The surface this binder covered had two parts: a helical face, where nonpolar side chains lay among charged ones, and an adjoining stretch of strands and loops. It belonged to a DUF2188 domain-containing protein from Bacillota, and the binder was a three-helix miniprotein of 72 residues. Nothing was measured in a lab, so every structure and outcome we discuss is a computed prediction.

Here is the target: MPWTEKDYPDAMKNLEEKTRNKAIEIANSLLDDDYDEPRSIAIAITQAKEWASKIKIIQANGDHQHVVPHNGQWAILREGNERVSHVYDTKEEALKKAKEMGKNENVRVIVHKKDGKIQDNLIP

And here is the starting binder: DEDEADKEELINFGKNLAKIMFGDYYKRQVGLIKYFVNNFMEDYKKKSPKEKKEAKKDFKDFLIDLFKHILQ

Predicted structure:
């Protein structure tokens, strides 16, 4: 049975109500996707706290730029797009352009490793 | 087929989580989700069933971490 506002994990008891209700929503979604219960709760609390502190900033900012590995090369992918906009031979070249774009657009640059995982989250 | 079902599962996982975390602004994440799922599937299709199960878990964790960084 999923968690509710009236029946939630003890680990969430000290969260502000709005944050706790978001954590409940996230935890239930993860449980539906076969995450085990301790892990679903831990992730949910962390993500709900980020959500509570940052959602107004996300709503105000434009799409962040991502530097991603791309077919043996490096590319820039804007949030909201499915296709990369610029392709470079090296990460350094892609990063230089992404920082220029991020500065001009007043958005962050999220840098990925070769394996795709996040390396850095920059304010250019 | 089975790989297409897995692809759809991962996209739907990402979309559902994005809607929870970003609300009406979740569309900003749909392109990223599709981009990373498509790249993930290139090597995924070559894996054994045991490796595929582990790889799906790792990829979902990556999406969770990605969304955390986007919020930061």
């Amino acid at each position: 049975m999923p968690w509710t506002e009236k029946d939630y994990p003890d680990a969430m008891k000290n969260l502000e109500e709005k944050t706790r209700n978001k954590a409940i929503e996230i935890a239930n979604s993860l449980l539906d996707d076969d995450y085990d219960e301790p892990r679903s709760i831990a992730i949910a609390i962390t993500q709900a706290k980020e959500w509570a502190s940052k959602i107004k900033i996300i709503q105000a900012n434009g799409d962040h730029q991502h530097v991603v590995p791309h077919n043996g090369q490096w590319a820039i992918l804007r949030e909201g797009n499915e296709r990369v906009s610029h392709v470079y031979d090296t990460k350094e070249e892609a990063l230089k352009k992404a920082k220029e774009m991020g500065k001009n657009e007043n958005v962050r640059v999220i840098v990925h490793k070769k394996d795709g995982k996040i390396q850095d989250n920059l304010i250019p | 087929d089975e790989d297409e079902a897995d692809k759809e599962e991962l996209i739907n996982f990402g979309k559902n989580l994005a809607k929870i975390m970003f609300g009406d602004y979740y569309k900003r994440q749909v392109g990223l989700i599709k981009y990373f799922v498509n790249n993930f599937m290139e090597d995924y299709k070559k894996k054994s069933p045991k490796e595929k199960k582990e790889a799906k878990k790792d990829f979902k964790d990556f999406l969770i971490d990605l969304f955390k960084h986007i919020l930061q």

In the starting model, the binder's first helix lay along the helical face, its second ran mainly over the strands and loops, and its third reached both. Each round mutated the best design so far, which we will call the baseline.

Round one was A5E, in the first helix, where the alanine made no lasting contact with the target. It was predicted to be neutral, and the baseline stayed. The glutamate found no partner either, which probably explains the indifference.

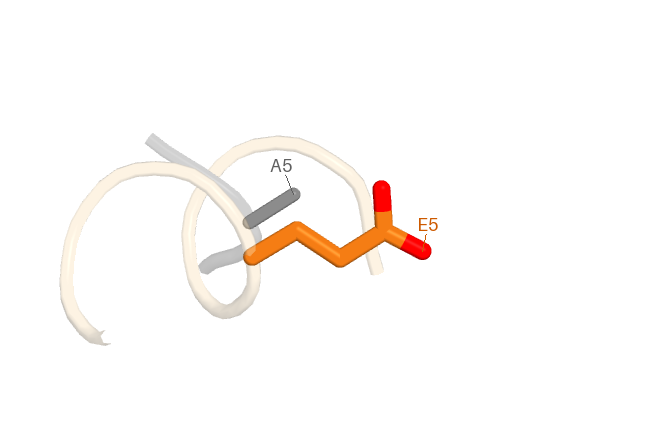
A5E, with the old side chain gray and the new one orange; target residues, blue when shown, are too distant to appear. Each close-up shows one of several predicted models, with close polar atoms joined by dashes; the discussion ignores those that don't recur across predictions.

Round two was K60L/L71F, in the third helix. K60 had rested against target D33 and Y35, forming a salt bridge with the aspartate, while L71 touched target E50. The pair ranked worse and was dropped. The binder could no longer be placed reliably. Losing the salt bridge is a plausible cause, but we cannot separate the two mutations.

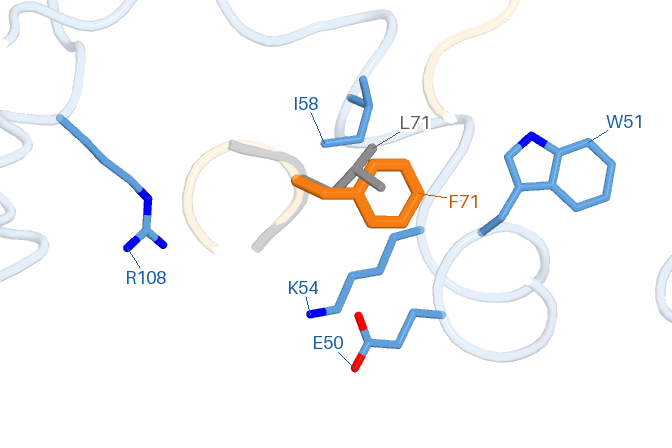
L71F beside target E50, W51, K54, I58 and R108.

Round three, F62S, replaced a third-helix phenylalanine that lay against target H112 and K117. It was expected to help and became the baseline. The serine only grazed K117, but salt bridges appeared from binder D58 to target K117 and from binder K34 to target E82. Removing the ring may have let these charges settle together.

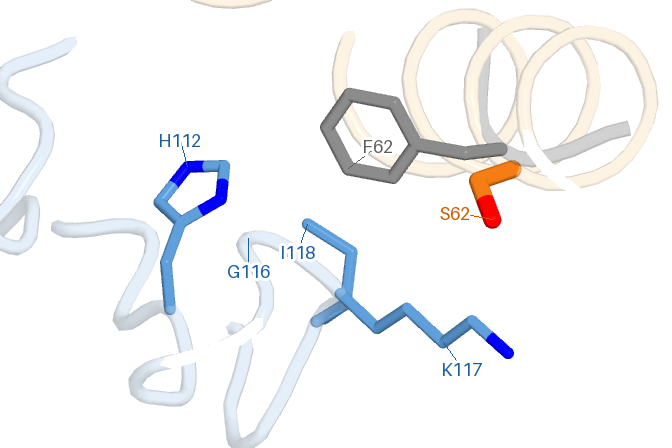
F62S near target H112, G116, K117 and I118.

Round four was F13I/R28E. In the first helix, F13 had nestled against target L30, D33 and Y35. In the second, R28 had a salt bridge to target D63 and a hydrogen bond between its backbone and that of target G80. The variant ranked far worse and was discarded. No dependable arrangement emerged. A glutamate might repel D63, and isoleucine might fit the ring's site poorly, but either could be responsible.

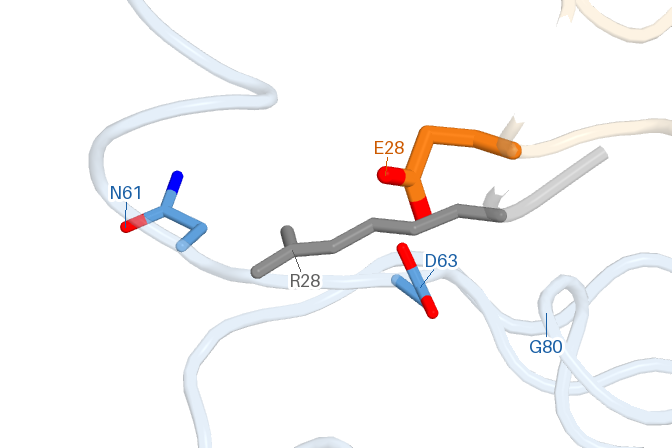
R28E with target N61, D63 and G80.

In round five, I64T changed a third-helix residue seated against target Y35, I43 and Q47, with a backbone hydrogen bond to Q47. It was predicted to diminish binding sharply, so isoleucine stayed. The model lost any clear placement of the binder. Threonine is shorter and carries a hydroxyl, probably a poor match for this largely nonpolar patch.

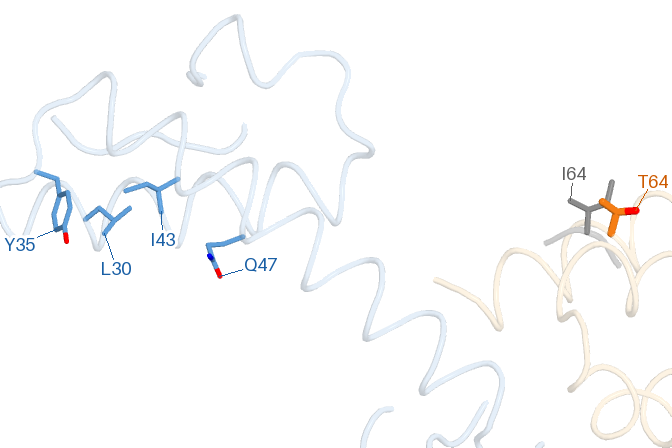
I64T among target L30, Y35, I43 and Q47.

Round six brought K34R to the second helix, where the lysine formed a salt bridge with target E82. The ranking hardly moved, and we carry on with lysine. Arginine still lay against E82, though without the bridge, suggesting that this exact pairing mattered little.

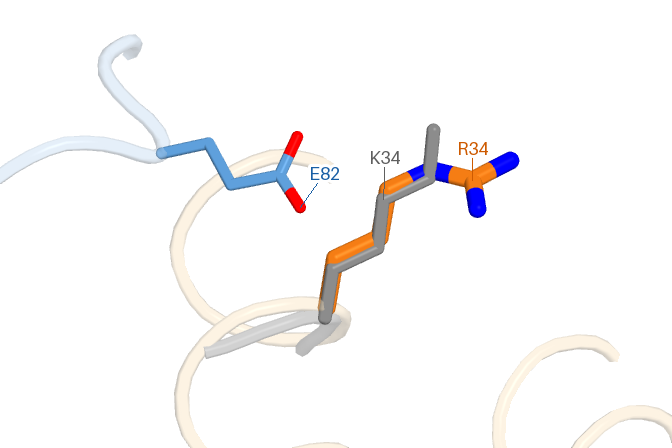
K34R next to target E82.

Round seven was I20E/R28G. First-helix I20 had touched target E25 and I26 and made a backbone hydrogen bond to target K22, while R28 held target D63 and G80. The modelled interaction got much weaker, and neither mutation was kept. The binder's position became uncertain. Putting an acid near E25 could have hurt, as could replacing the arginine with helix-destabilizing glycine.

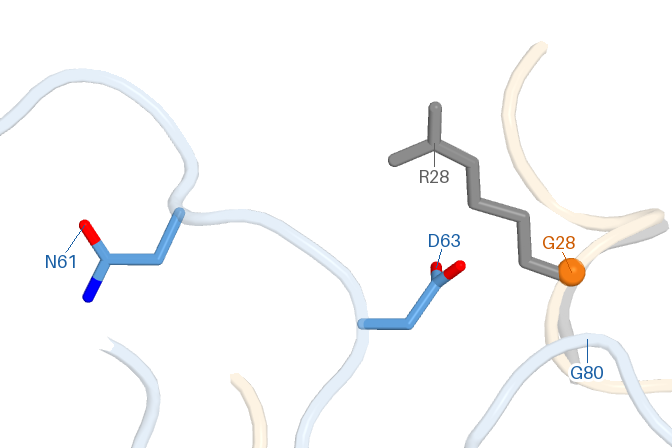
R28G, overlaid on the earlier design's pose, with target N61, D63 and G80.

Round eight, F36N, took out a second-helix ring that contacted target V68, H112 and G116. It ranked better and joined F62S in the baseline. The asparagine scarcely reached H112, which binder L66 now touched, and binder Q29 and N39 gained hydrogen bonds to target E79 and the backbone of target P69, respectively. Perhaps the smaller residue let the helix sit more comfortably on the strands.

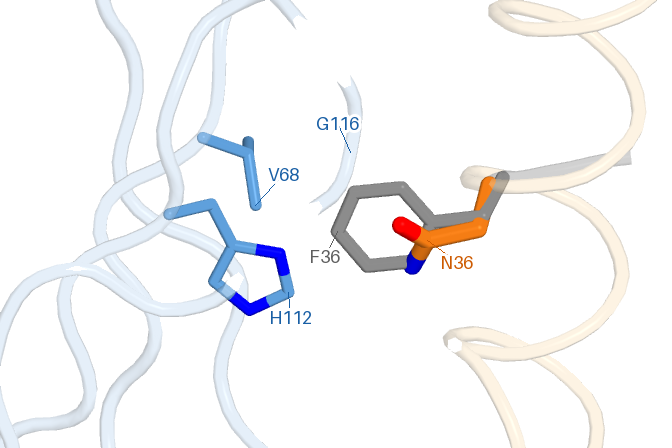
F36N facing target V68, H112 and G116.

Round nine was L66W, at the third-helix leucine lying on target H112 and I118. It was predicted to be strongly deleterious and was rejected. Tryptophan touched target H66, I110 and I118, but binder H69 and I70 lost their backbone hydrogen bonds to target N121 and H64. Its bulk probably displaced the end of the helix.

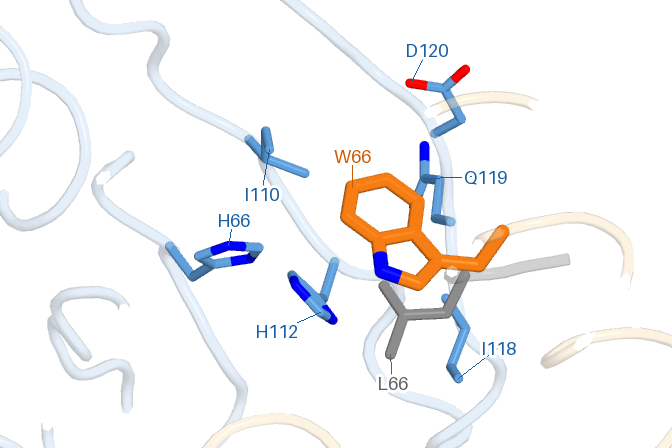
L66W amid target H66, I110, H112 and I118.

Round ten applied A5E to the current baseline, where the alanine still had no stable target partner. It ranked about the same and was not kept. Glutamate also stayed clear of the interface, and the contact shifts elsewhere apparently mattered little.

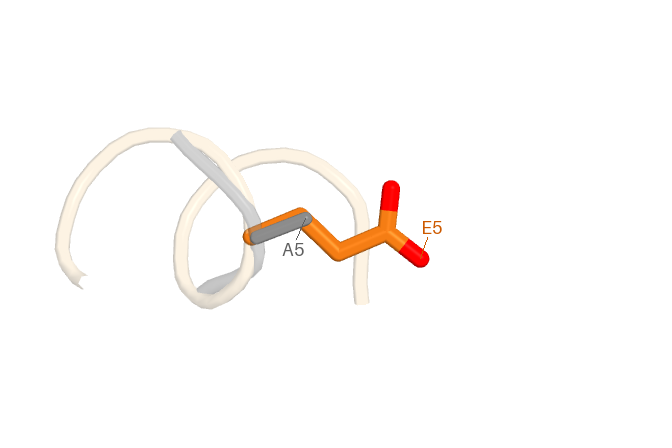
A5E, with no target residue near enough to show.

Round eleven was R28Q. The arginine had its salt bridge to target D63 and hydrogen bonds to the backbones of target I58 and G80. The mutation was expected to hurt, so arginine remained. Glutamine kept the G80 bond, lost the I58 bond and offered D63 only a neutral hydrogen bond. This single change suggests that arginine's charge and reach mattered.

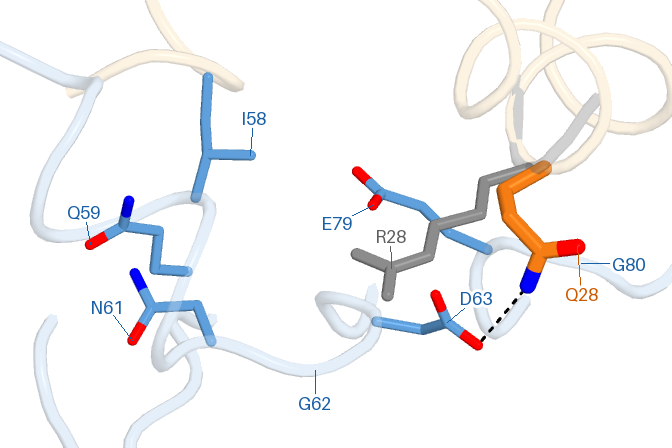
R28Q with target I58, N61, D63 and G80.

Round twelve made Y35Q in the binder's second helix. That tyrosine had covered target V68, L77 and V84 and hydrogen-bonded to target H70 and the P69 backbone. The predicted effect was neutral, leaving the baseline unchanged. Glutamine preserved both bonds and, of those partners, lost only V84, so the ring itself seemed dispensable.

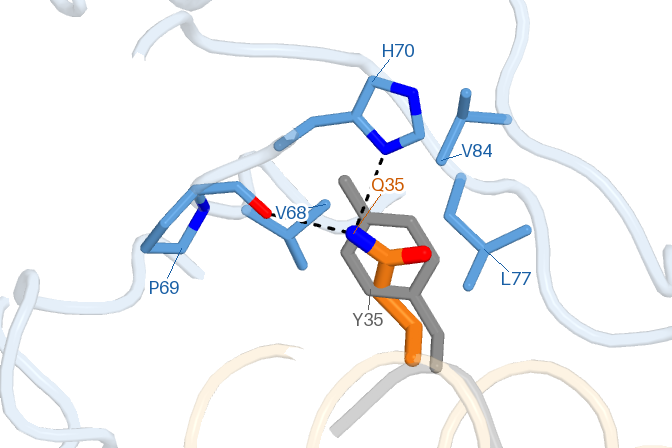
Binder Y35Q against target V68, P69, H70, L77 and V84.

In round thirteen, F13V replaced the ring resting on target L30, D33 and Y35. It ranked far worse and was set aside. Valine made no persistent contact, and binder I20 and M21 lost touch with target E25 and Q47, respectively. The phenylalanine probably anchored the first helix, a reading that also fits the earlier pair containing F13I.

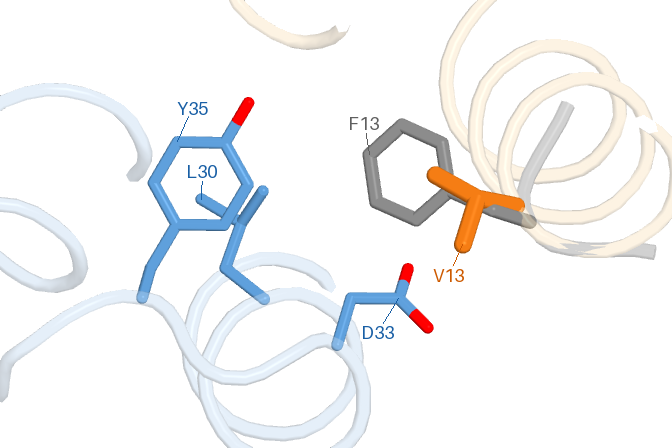
F13V opposite target L30, D33 and Y35.

Round fourteen was K68F, at a third-helix lysine that only brushed target T46, Q47 and E50. It was predicted to boost binding and entered the baseline. Phenylalanine settled against those same residues, and binder L71 reached target W51. Even polar side chains have carbon surfaces, and the ring likely covered them better than a flexible lysine could.

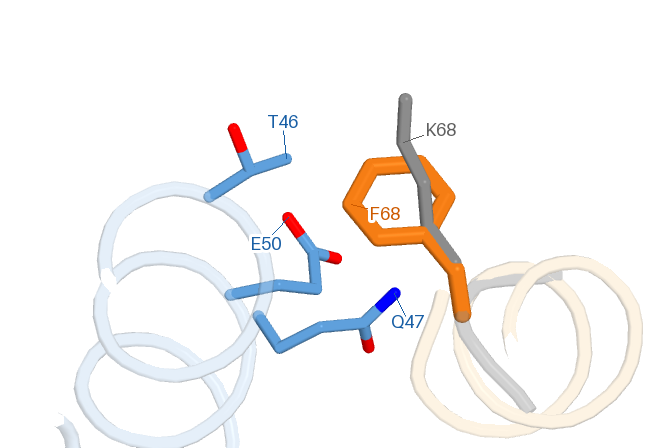
K68F alongside target T46, Q47 and E50.

Round fifteen combined K57Q/L71W in the third helix. K57 had skimmed target Y35, while L71 lay against target E50, W51 and I58. The modelled interaction got stronger, and both mutations were carried forward. Q57 hydrogen-bonded to target Y35. W71 kept the leucine's partners, added target K54 and I55, and hydrogen-bonded to target Q47. Tryptophan's broad ring and polar NH seem suited to that site, but we cannot divide the credit.

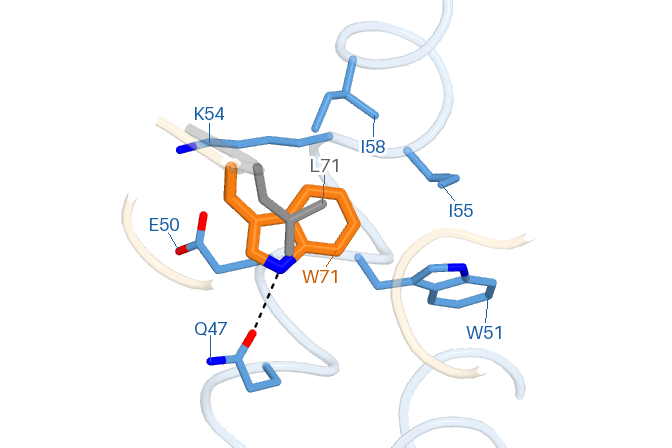
L71W among target Q47, E50, W51, K54, I55 and I58.

Round sixteen, I70M, altered the neighbouring residue, which made a backbone hydrogen bond to target H64. It ranked worse, and isoleucine stayed. Methionine kept that bond and touched target E79, while binder R28 lost its bond to the backbone of target N61. These contacts do not clearly explain the result.

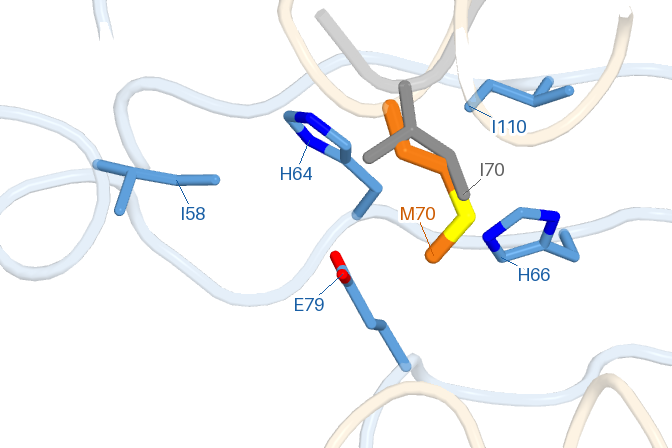
I70M near target I58, H64, H66, E79 and I110.

Round seventeen was F22I, where the first-helix phenylalanine leaned on target I58. It was expected to hurt considerably and was dropped. Isoleucine still touched I58, but binder L17, I20 and Y25 lost contact with target L30, I26 and I58, respectively. A side chain branching so near the backbone may have shifted the helix.

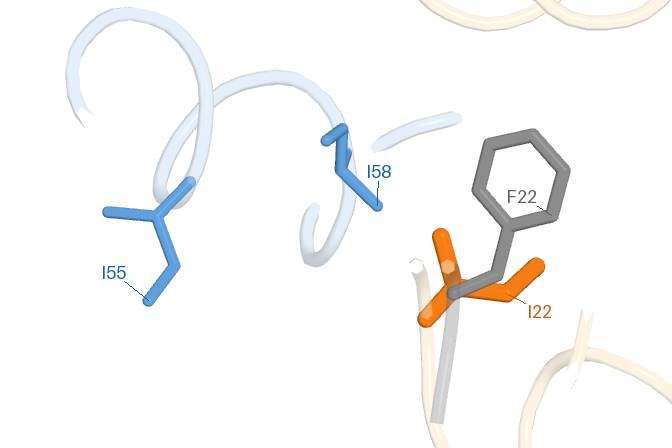
F22I beside target I55 and I58.

Round eighteen paired R28L/E42R in the second helix. R28 had engaged target N61, D63 and G80, whereas E42 hardly reached target N71. The pair was predicted to be highly deleterious, so the baseline stood. L28 retained only the backbone bond to G80, and R42 remained peripheral. Given R28Q, the lost salt bridge is the likelier cause, although E42R was never tested alone.

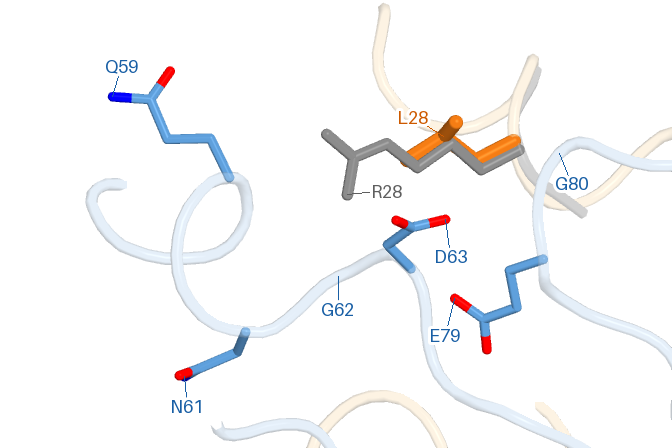
R28L with target N61, D63, E79 and G80.

In round nineteen, F68R replaced the phenylalanine lying across target T46 and E50. It ranked far worse and was not adopted. Arginine made only glancing contact with target Q47, and some first-helix packing disappeared. As with the original lysine, a flexible positive side chain seemed to suit this spot less than a ring, despite the nearby E50.

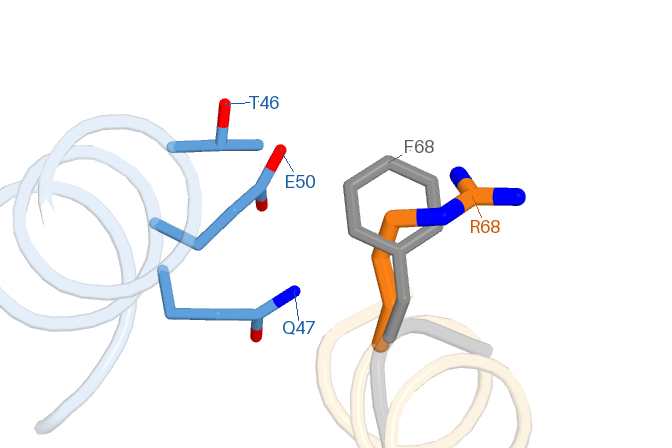
F68R by target T46, Q47 and E50.

The best design was therefore the one from round fifteen, carrying F36N/K57Q/F62S/K68F/L71W, and it ranked far better than the start.

Here is its sequence: DEDEADKEELINFGKNLAKIMFGDYYKRQVGLIKYNVNNFMEDYKKKSPKEKKEAKQDFKDSLIDLFFHIWQ

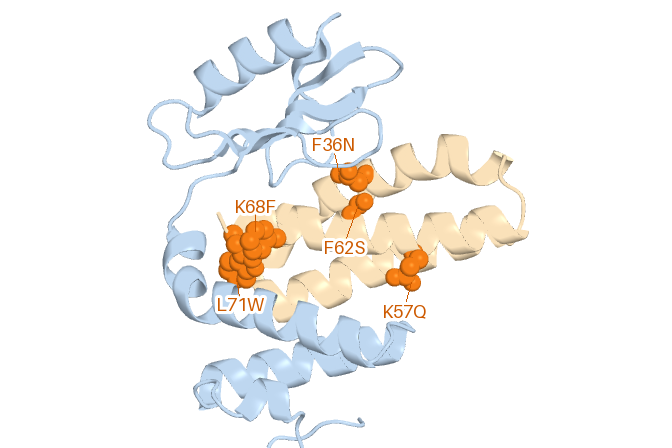
The final complex, with the target pale blue, the binder pale orange and side chains that differ from the start as orange spheres.

So what did this target want from a binder? On its helical face, the predictions favored substantial nonpolar side chains: binder F13 and I64 around target Y35, binder F22 on target I58, and binder F68 over target T46 and E50. Binder W71 and Q57 were favored as a pair. At the loops, the preference was for arginine at binder position 28, opposite target D63. Near target H112, it was for smaller polar residues at binder positions 36 and 62, with leucine kept at 66.

Binder positions 5, 34 and 35 tolerated the substitutions tried. The predictions argued against trading the rings at 13 and 22 for smaller branched residues, removing the positive charge at 28, or placing threonine at 64, tryptophan at 66, a positive residue at 68 or methionine at 70. Overall, they favored generous packing against the target's helices, with less bulk and well-placed polar contacts along its strands and loops.